# Nanobody mutations against a PTS EIIA type-2 domain

The target is a PTS EIIA type-2 domain-containing protein from Gammaproteobacteria.

Target sequence: MSDPTELGLHHFQALCGEALLSKKRIFERAAEVMGIALDLQSEPIYRALLAREKLGSTAIGEGVAIPHCRINHLSEAAGCLVSLKEPIDYGSTDGSEVDIIFVLLVPEQATQDHLNLLAGLARVFSESETRAKVRSANSAGQLTNLFITGAAP

Starting nanobody sequence: EVQLVESGGRLVRTGGSLRLSCAASGFTSSIIIMGWFRQAPGKEREVVAAIIPKIGDTWHADSVKGRFTISRDNAKNTVYLQMNSLKPEDTAVYYCAAITKSSVNRGKYNYWGQGTQVTVSS

This is the structural model for those sequences.
């Protein structure tokens, strides 16, 4: 089932309908928002996201990307869901545009739980119902409710 | 349905290297995670390494970190296990396995290959 609350994220931010025009701008904005929420400097977050993306695109198809990185001084995984007002060219090898970005930060000592969390996110966003709910949302609160108020089918 | 076929297992000397392959076919778009497992005689099957093929992220068990590397070739729907610095304790049947969309919430690998024997001689 596409219940994001089963992912076990305790730190979650949402940005709805953003007018961001490039991957770098998205990473900057997410790093700023998450840095404030986590009481961390945004610059190391931004640079780590760029470094991971340089190793290979985190776009997974259907307009979705899951940029992620390991961050020092982080004790639990943290997420930031960004929906864009207009899709952008994410620079992936398949040329697809992206309008849904889930930024994931994980502790420096990654475990199998980190891989399972990434796999869970990929599964959640592989469902057309999830993508439709994100695309139809009109506020950060509506996006947050997708991840906090999940119901078992 | 997904089918997984392993290849590449053989006898090698301690300190040697070996590359295993796992070709996936069938409904491969449903695959979320692929992994390598091994089972030595008299022991429980254990996970060795895993990968999320769509984004390339990997995990390796501590017992093989620095020696084994999981990788993928998505054009061929294939994952590999590069095994370096082999030790006699790496002797086992190695299995390729997959988690698909239908089982990812349970964390259960629901498709398995037949296995390929790796034997490391002293």
């Amino acid at each position: 089932m596409s219940d994001p609350t089963e992912l076990g994220l305790h730190h979650f931010q949402a940005l709805c309908g953003e007018a961001l025009l490039s991957k770098k701008r998205i990473f900057e904005r997410a790093a700023e928002v998450m840095g404030i929420a986590l009481d961390l400097q945004s610059e190391p977050i931004y640079r780590a996201l760029l470094a991971r993306e340089k190793l290979g695109s985190t776009a997974i198809g259907e307009g979705v990307a899951i940029p992620h990185c390991r961050i020092n001084h982080l004790s639990e995984a943290a997420g930031c869901l960004v929906s864009l007002k207009e899709p952008i060219d994410y620079g992936s090898t398949d040329g697809s545009e992206v309008d849904i970005i889930f930024v994931l930060l994980v502790p420096e000592q990654a475990t199998q739980d980190h891989l399972n969390l990434l796999a869970g996110l990929a599964r959640v966003f592989s469902e057309s119902e999830t993508r439709a709910k994100v695309r139809s949302a009109n506020s950060a609160g509506q996006l947050t409710n997708l991840f906090i108020t999940g119901a078992a089918p | 349905e997904v089918q997984l076929v392993e290849s590449g297992g053989r006898l090698v000397r301690t300190g040697g290297s070996l590359r295993l392959s796992c070709a996936a076919s069938g409904f491969t778009s449903s695959i979320i995670i692929m992994g390598w497992f091994r089972q030595a005689p008299g022991k429980e099957r254990e996970v060795v390494a895993a990968i999320i093929p769509k984004i390339g992220d990997t995990w390796h068990a501590d017992s093989v970190k620095g020696r084994f590397t999981i990788s993928r070739d998505n054009a061929k729907n294939t994952v590999y296990l590069q095994m370096n610095s082999l030790k006699p304790e790496d002797t086992a049947v190695y299995y390729c396995a997959a988690i698909t969309k239908s089982s990812v919430n349970r964390g259960k690998y629901n498709y398995w290959g037949q296995g390929t024997q790796v034997t490391v001689s002293s």

All structures and effects on binding described here are computed, not measured.

## 1. p.Trp59Leu

Compared with the starting nanobody, our first baseline, p.Trp59Leu is expected to leave affinity about the same. Trp59 in CDR2 rests against target Thr111, Gln112 and Leu115, and leucine reaches the same residues. A smaller hydrophobic side chain seems sufficient here, but it offers no advantage, so tryptophan stays.

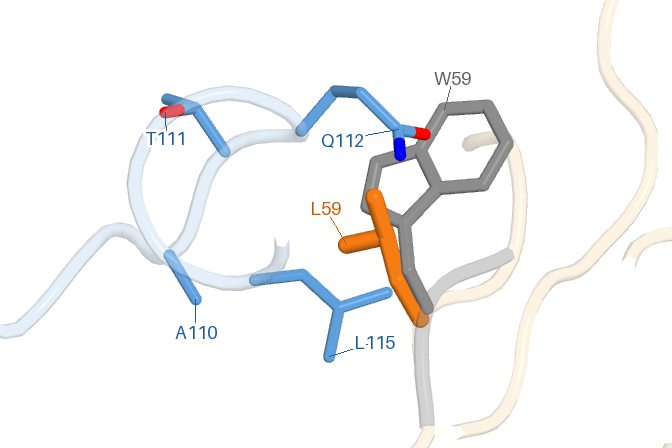
The p.Trp59Leu site, with the old side chain in gray, the new one in orange, and target Ala110, Thr111, Gln112 and Leu115 in blue. Here and below, any dashes link polar atoms that lie close in one sampled model; the discussion ignores those that don't recur across predictions.

## 2. p.Asp57Asn

The CDR2 mutation p.Asp57Asn is expected to reduce affinity sharply. Asp57 forms a salt bridge with target Arg52, hydrogen-bonds to target His68, and lies against both that histidine and Leu118. The mutant cannot be placed reliably on the target. Asparagine has nearly the same shape as aspartate but is neutral, which points to the lost charge as the likely cause.

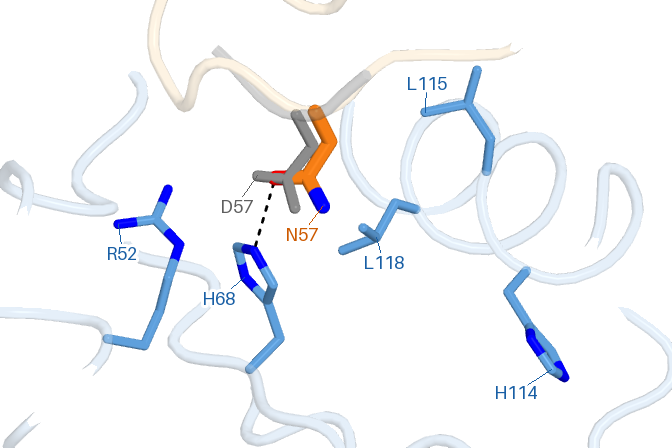
The p.Asp57Asn site with target Arg52, His68 and Leu118.

## 3. p.Ile52Thr

Affinity is expected to fall with p.Ile52Thr. The binder's Ile52, also in CDR2, covers a hydrophobic patch on a target helix, made of Leu115, Leu118 and Ala119. Threonine is shorter and more polar, so it probably covers this patch poorly, although the modelled complex is too uncertain to show how.

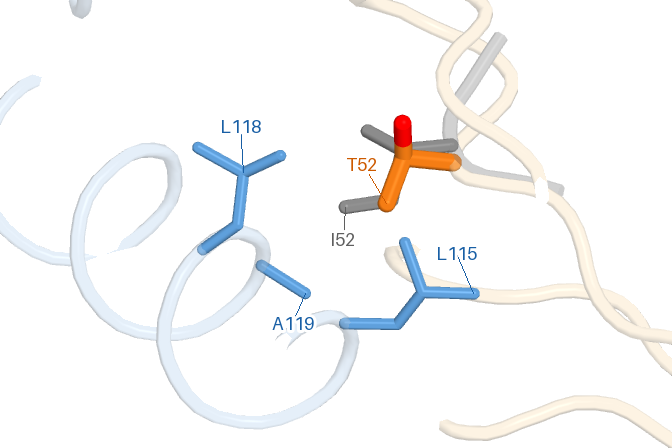
The p.Ile52Thr site beside target Leu115, Leu118 and Ala119.

## 4. p.Asp57His

The p.Asp57His mutant is expected to have reduced affinity. No dependable binding arrangement emerges for it. Histidine is bulkier than aspartate and cannot supply a negative charge to target Arg52. Together with the asparagine result, this suggests that the ability to hydrogen-bond is not enough at this position.

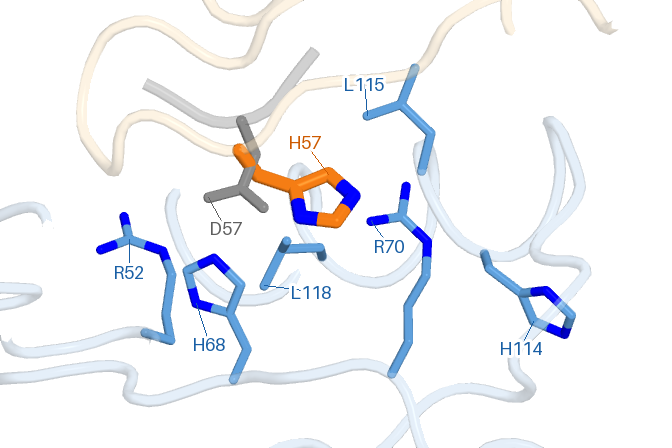
The p.Asp57His site with target Arg52, His68, Arg70 and Leu118.

## 5. p.Asn105Gly

In CDR3, p.Asn105Gly is expected to make little difference to affinity. Asn105 hydrogen-bonds to the backbone of target Met1, whereas glycine makes no lasting contact. Binder Lys54 also loses its hydrogen bond and packing with target Ile60. These interactions apparently contribute little, and the baseline is unchanged.

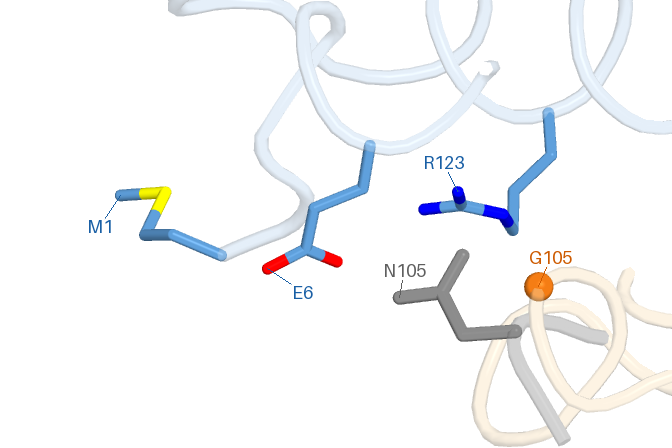
The p.Asn105Gly site near target Met1, Glu6 and Arg123.

## 6. p.Thr58Phe

Predicted affinity holds steady with p.Thr58Phe. The binder's Thr58 in CDR2 only grazes target Leu115, and the much larger phenylalanine does no more. Elsewhere, binder Lys54 lets go of target Ile60, and the backbone of binder Lys101 loses its hydrogen bond to target Arg123, with no evident net cost. The mutation is not kept.

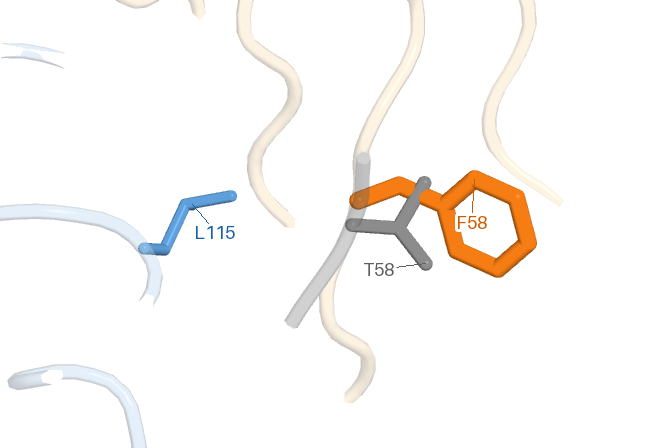
The p.Thr58Phe site with target Leu115.

## 7. p.Gly56Asn

The p.Gly56Asn mutation is expected to reduce affinity. Gly56 has no persistent contact with the target, and the mutant's placement is uncertain, so contacts do not explain the result. One possibility is that CDR2 needs glycine's backbone freedom to position the neighbouring Ile55 and Asp57.

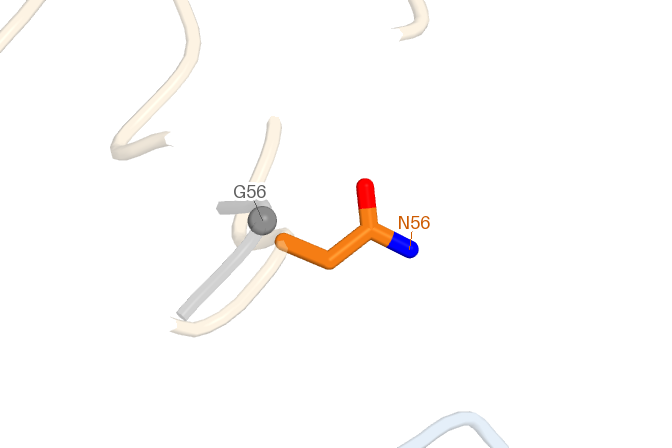
The p.Gly56Asn site, with no target residue close enough to be drawn.

## 8. p.Thr58Val

No real change in affinity is expected from p.Thr58Val. Replacing the threonine hydroxyl with a methyl group removes only a marginal contact with target Leu115. Threonine, phenylalanine and valine all fare alike, as would suit a side chain largely outside the interface. The starting nanobody remains the baseline.

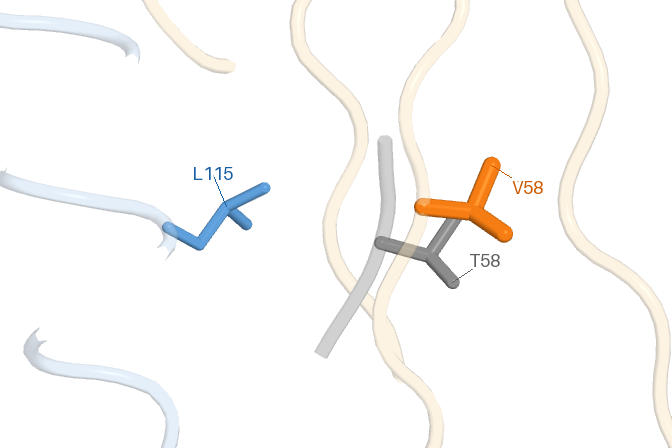
The p.Thr58Val site with target Leu115.

## 9. p.Ile32Leu

In CDR1, p.Ile32Leu is expected to enhance affinity. Isoleucine sits against target Ala119, while leucine lies against Arg123, one helical turn along. Leucine branches farther from the backbone, which may suit the nonpolar stretch of the arginine side chain.

The gain comes even though binder Lys54 and Lys101 lose their hydrogen bonds to the target and binder Val104 no longer leans on target Arg123. Leu32 joins the baseline.

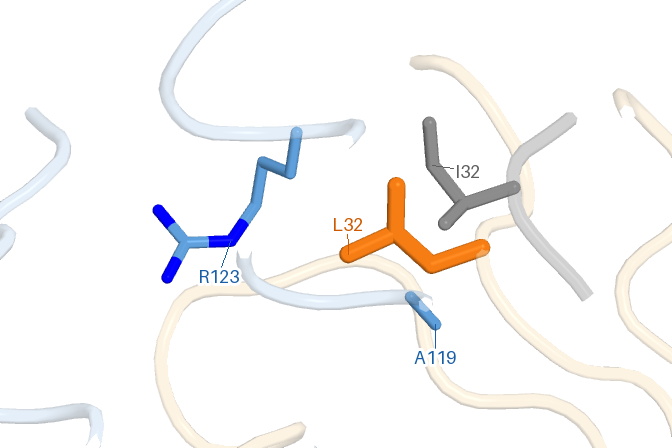
The p.Ile32Leu site beside target Ala119 and Arg123.

## 10. p.Asn105Phe

Added to the Leu32 baseline, p.Asn105Phe is expected to enhance affinity. In this background, Asn105 only skims target Glu6, Leu7, Asn116, Gly120 and Arg123. Phenylalanine settles against Glu6, Leu7 and Gly120, all in target helices.

Because Gly120 has no side chain, it plausibly leaves room for a flat ring. That would also fit the neutral p.Asn105Gly result, since neither glycine nor asparagine would fill the space. Phe105 is carried forward.

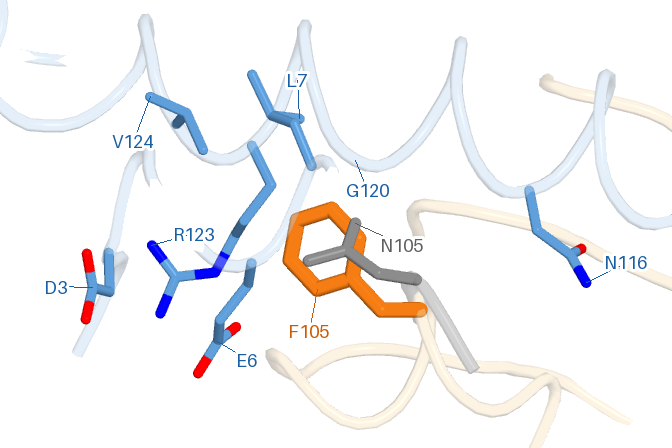
The p.Asn105Phe site with target Glu6, Leu7, Gly120, Arg123 and Val124.

## 11. p.Ile55Glu

A large reduction in affinity is expected from p.Ile55Glu. Ile55 in CDR2 touches target Leu118 with its side chain and hydrogen-bonds to target Arg52 through its backbone. The glutamate mutant yields no trustworthy complex. Burying a charge beside a leucine is probably costly, and repulsion from the binder's own Asp57 may add to the penalty.

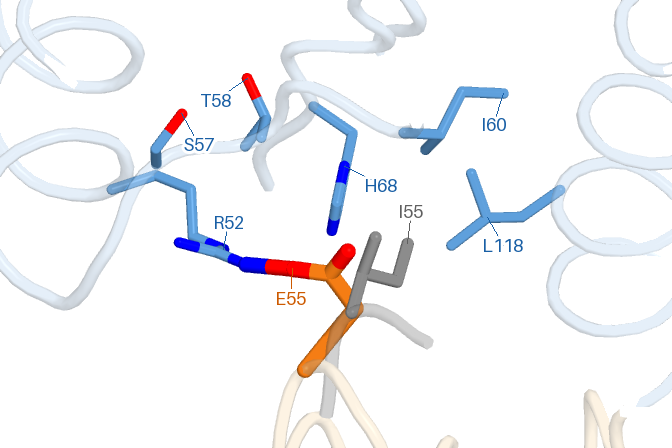
The p.Ile55Glu site among target Arg52, Thr58, Ile60, His68 and Leu118.

## 12. p.Gly107Ser

The CDR3 mutation p.Gly107Ser is expected to reduce affinity. Glycine just brushes target Asn116, and serine gains a hydrogen bond to it, so the contacts alone do not account for the decline. The new bond may fail to repay the cost of shedding water or adjusting the loop. Gly107 stays.

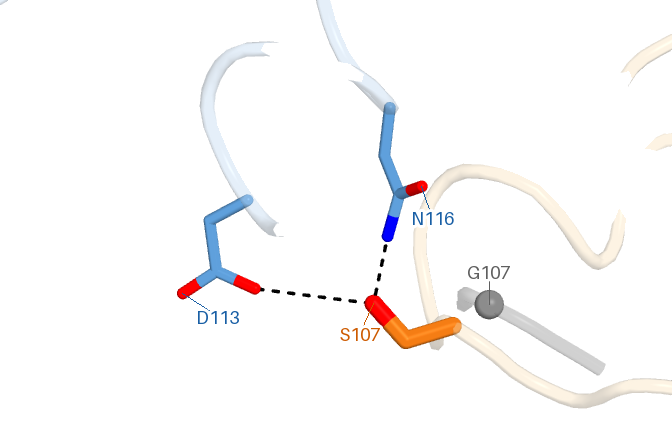
The p.Gly107Ser site near target Asp113 and Asn116.

## 13. p.Ile51Met

With p.Ile51Met, affinity is expected to stay roughly level. Both side chains make only glancing contact with target Leu115. Methionine's extra reach and flexibility seem to find nothing useful at this CDR2 position, and the baseline keeps isoleucine.

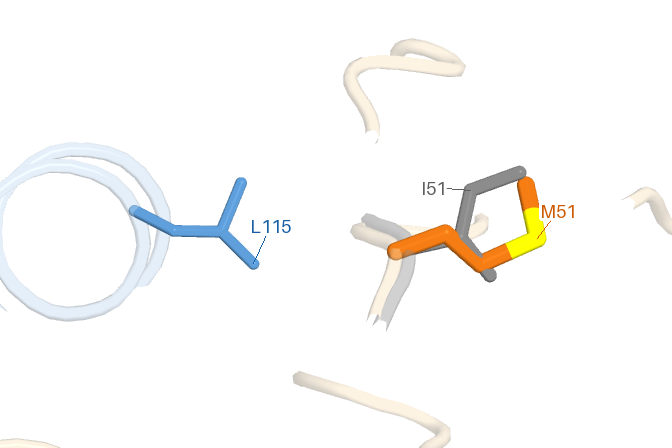
The p.Ile51Met site with target Leu115.

## 14. p.Ile52Trp

The p.Ile52Trp mutation is expected to reduce affinity greatly. Isoleucine fits against target Leu115, Leu118 and Ala119, whereas the tryptophan mutant has no convincing bound structure. The indole ring is probably too large for the space against the helix, so hydrophobicity alone appears insufficient.

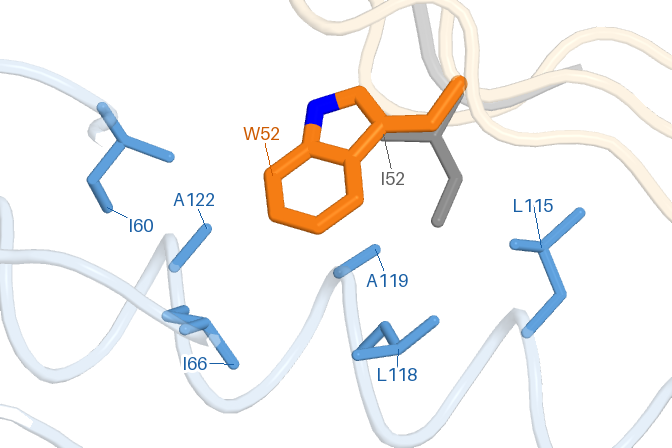
The p.Ile52Trp site with target Ile60, Ile66, Leu115, Leu118, Ala119 and Ala122.

## 15. p.Ile52Thr

Repeated on the baseline carrying Leu32 and Phe105, p.Ile52Thr is again expected to reduce affinity. This time the complex can be interpreted: threonine keeps target Leu115 but loses Leu118 and Ala119. A new contact between binder Phe105 and target Arg123 does not compensate. Read alongside tryptophan, this suggests that position 52 needs a medium-sized nonpolar side chain.

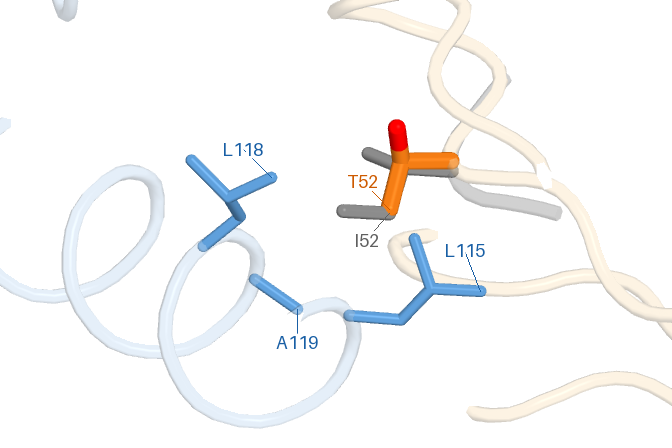
The p.Ile52Thr site with target Leu115, Leu118 and Ala119.

## 16. p.Ile55Phe

The p.Ile55Phe mutation is expected to enhance affinity greatly. Phenylalanine preserves the backbone hydrogen bond to target Arg52 and the contact with Leu118, and it also reaches target Thr58, Ile60, His68 and Ala122. The ring seems to occupy a largely hydrophobic pocket between loop, strand and helix, which isoleucine would underfill and glutamate would suit poorly.

Binder Phe105 also gains contacts with target Leu117 and Val124, so some of the benefit may arise there. Phe55 is kept.

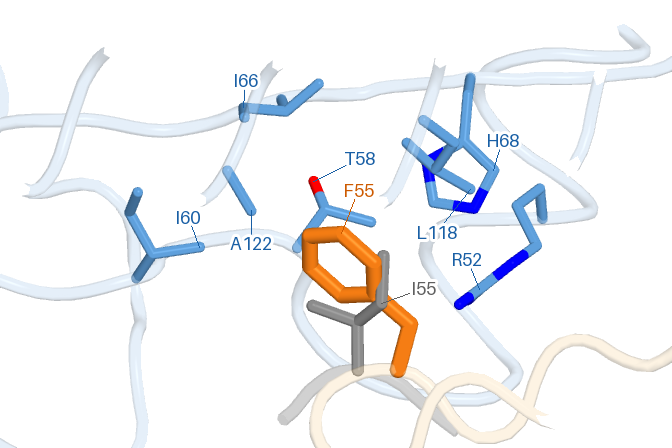
The p.Ile55Phe site among target Arg52, Thr58, Ile60, His68, Leu118 and Ala122.

## The best design and what the predictions favor

The top-ranked variant is p.Ile32Leu + p.Ile55Phe + p.Asn105Phe. Its interface is modelled with confidence, and its predicted affinity is far above that of the starting nanobody.

Final sequence: EVQLVESGGRLVRTGGSLRLSCAASGFTSSILIMGWFRQAPGKEREVVAAIIPKFGDTWHADSVKGRFTISRDNAKNTVYLQMNSLKPEDTAVYYCAAITKSSVFRGKYNYWGQGTQVTVSS

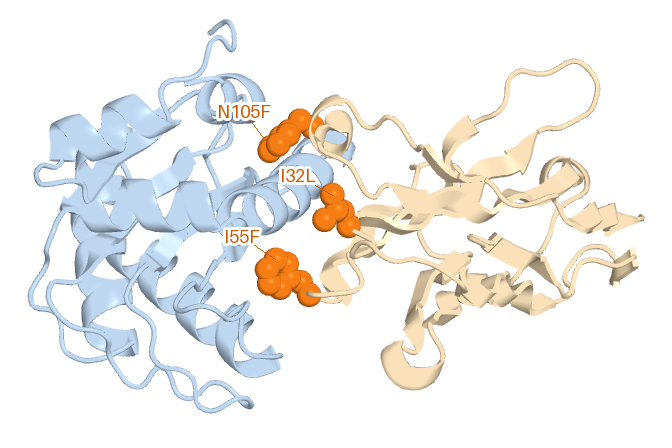
The whole final complex, with the target in pale blue, the binder in pale orange and the side chains that differ from the start as orange spheres.

The predictions favor an interface centred on CDR2. It calls for an aromatic ring at binder position 55 to fill the pocket around target Ile60, His68 and Leu118, and a negative charge at 57 to pair with target Arg52. Position 52 does best with a medium-sized aliphatic side chain against target Leu115, Leu118 and Ala119.

Around this core, the predictions favor further nonpolar packing: binder Leu32 against target Arg123, and binder Phe105 over target Leu7, Leu117, Gly120 and Val124. Binder position 59 accepts tryptophan or leucine, while 51 and 58 are indifferent to the substitutions tried.

The changes to avoid in the binder are removing the charge at 57, adding a negative one at 55, making 52 small and polar or very bulky, and replacing Gly56 or Gly107 with the polar residues tried. At the edges of this interface, well-fitted nonpolar side chains appear to do more for predicted affinity than extra hydrogen bonds.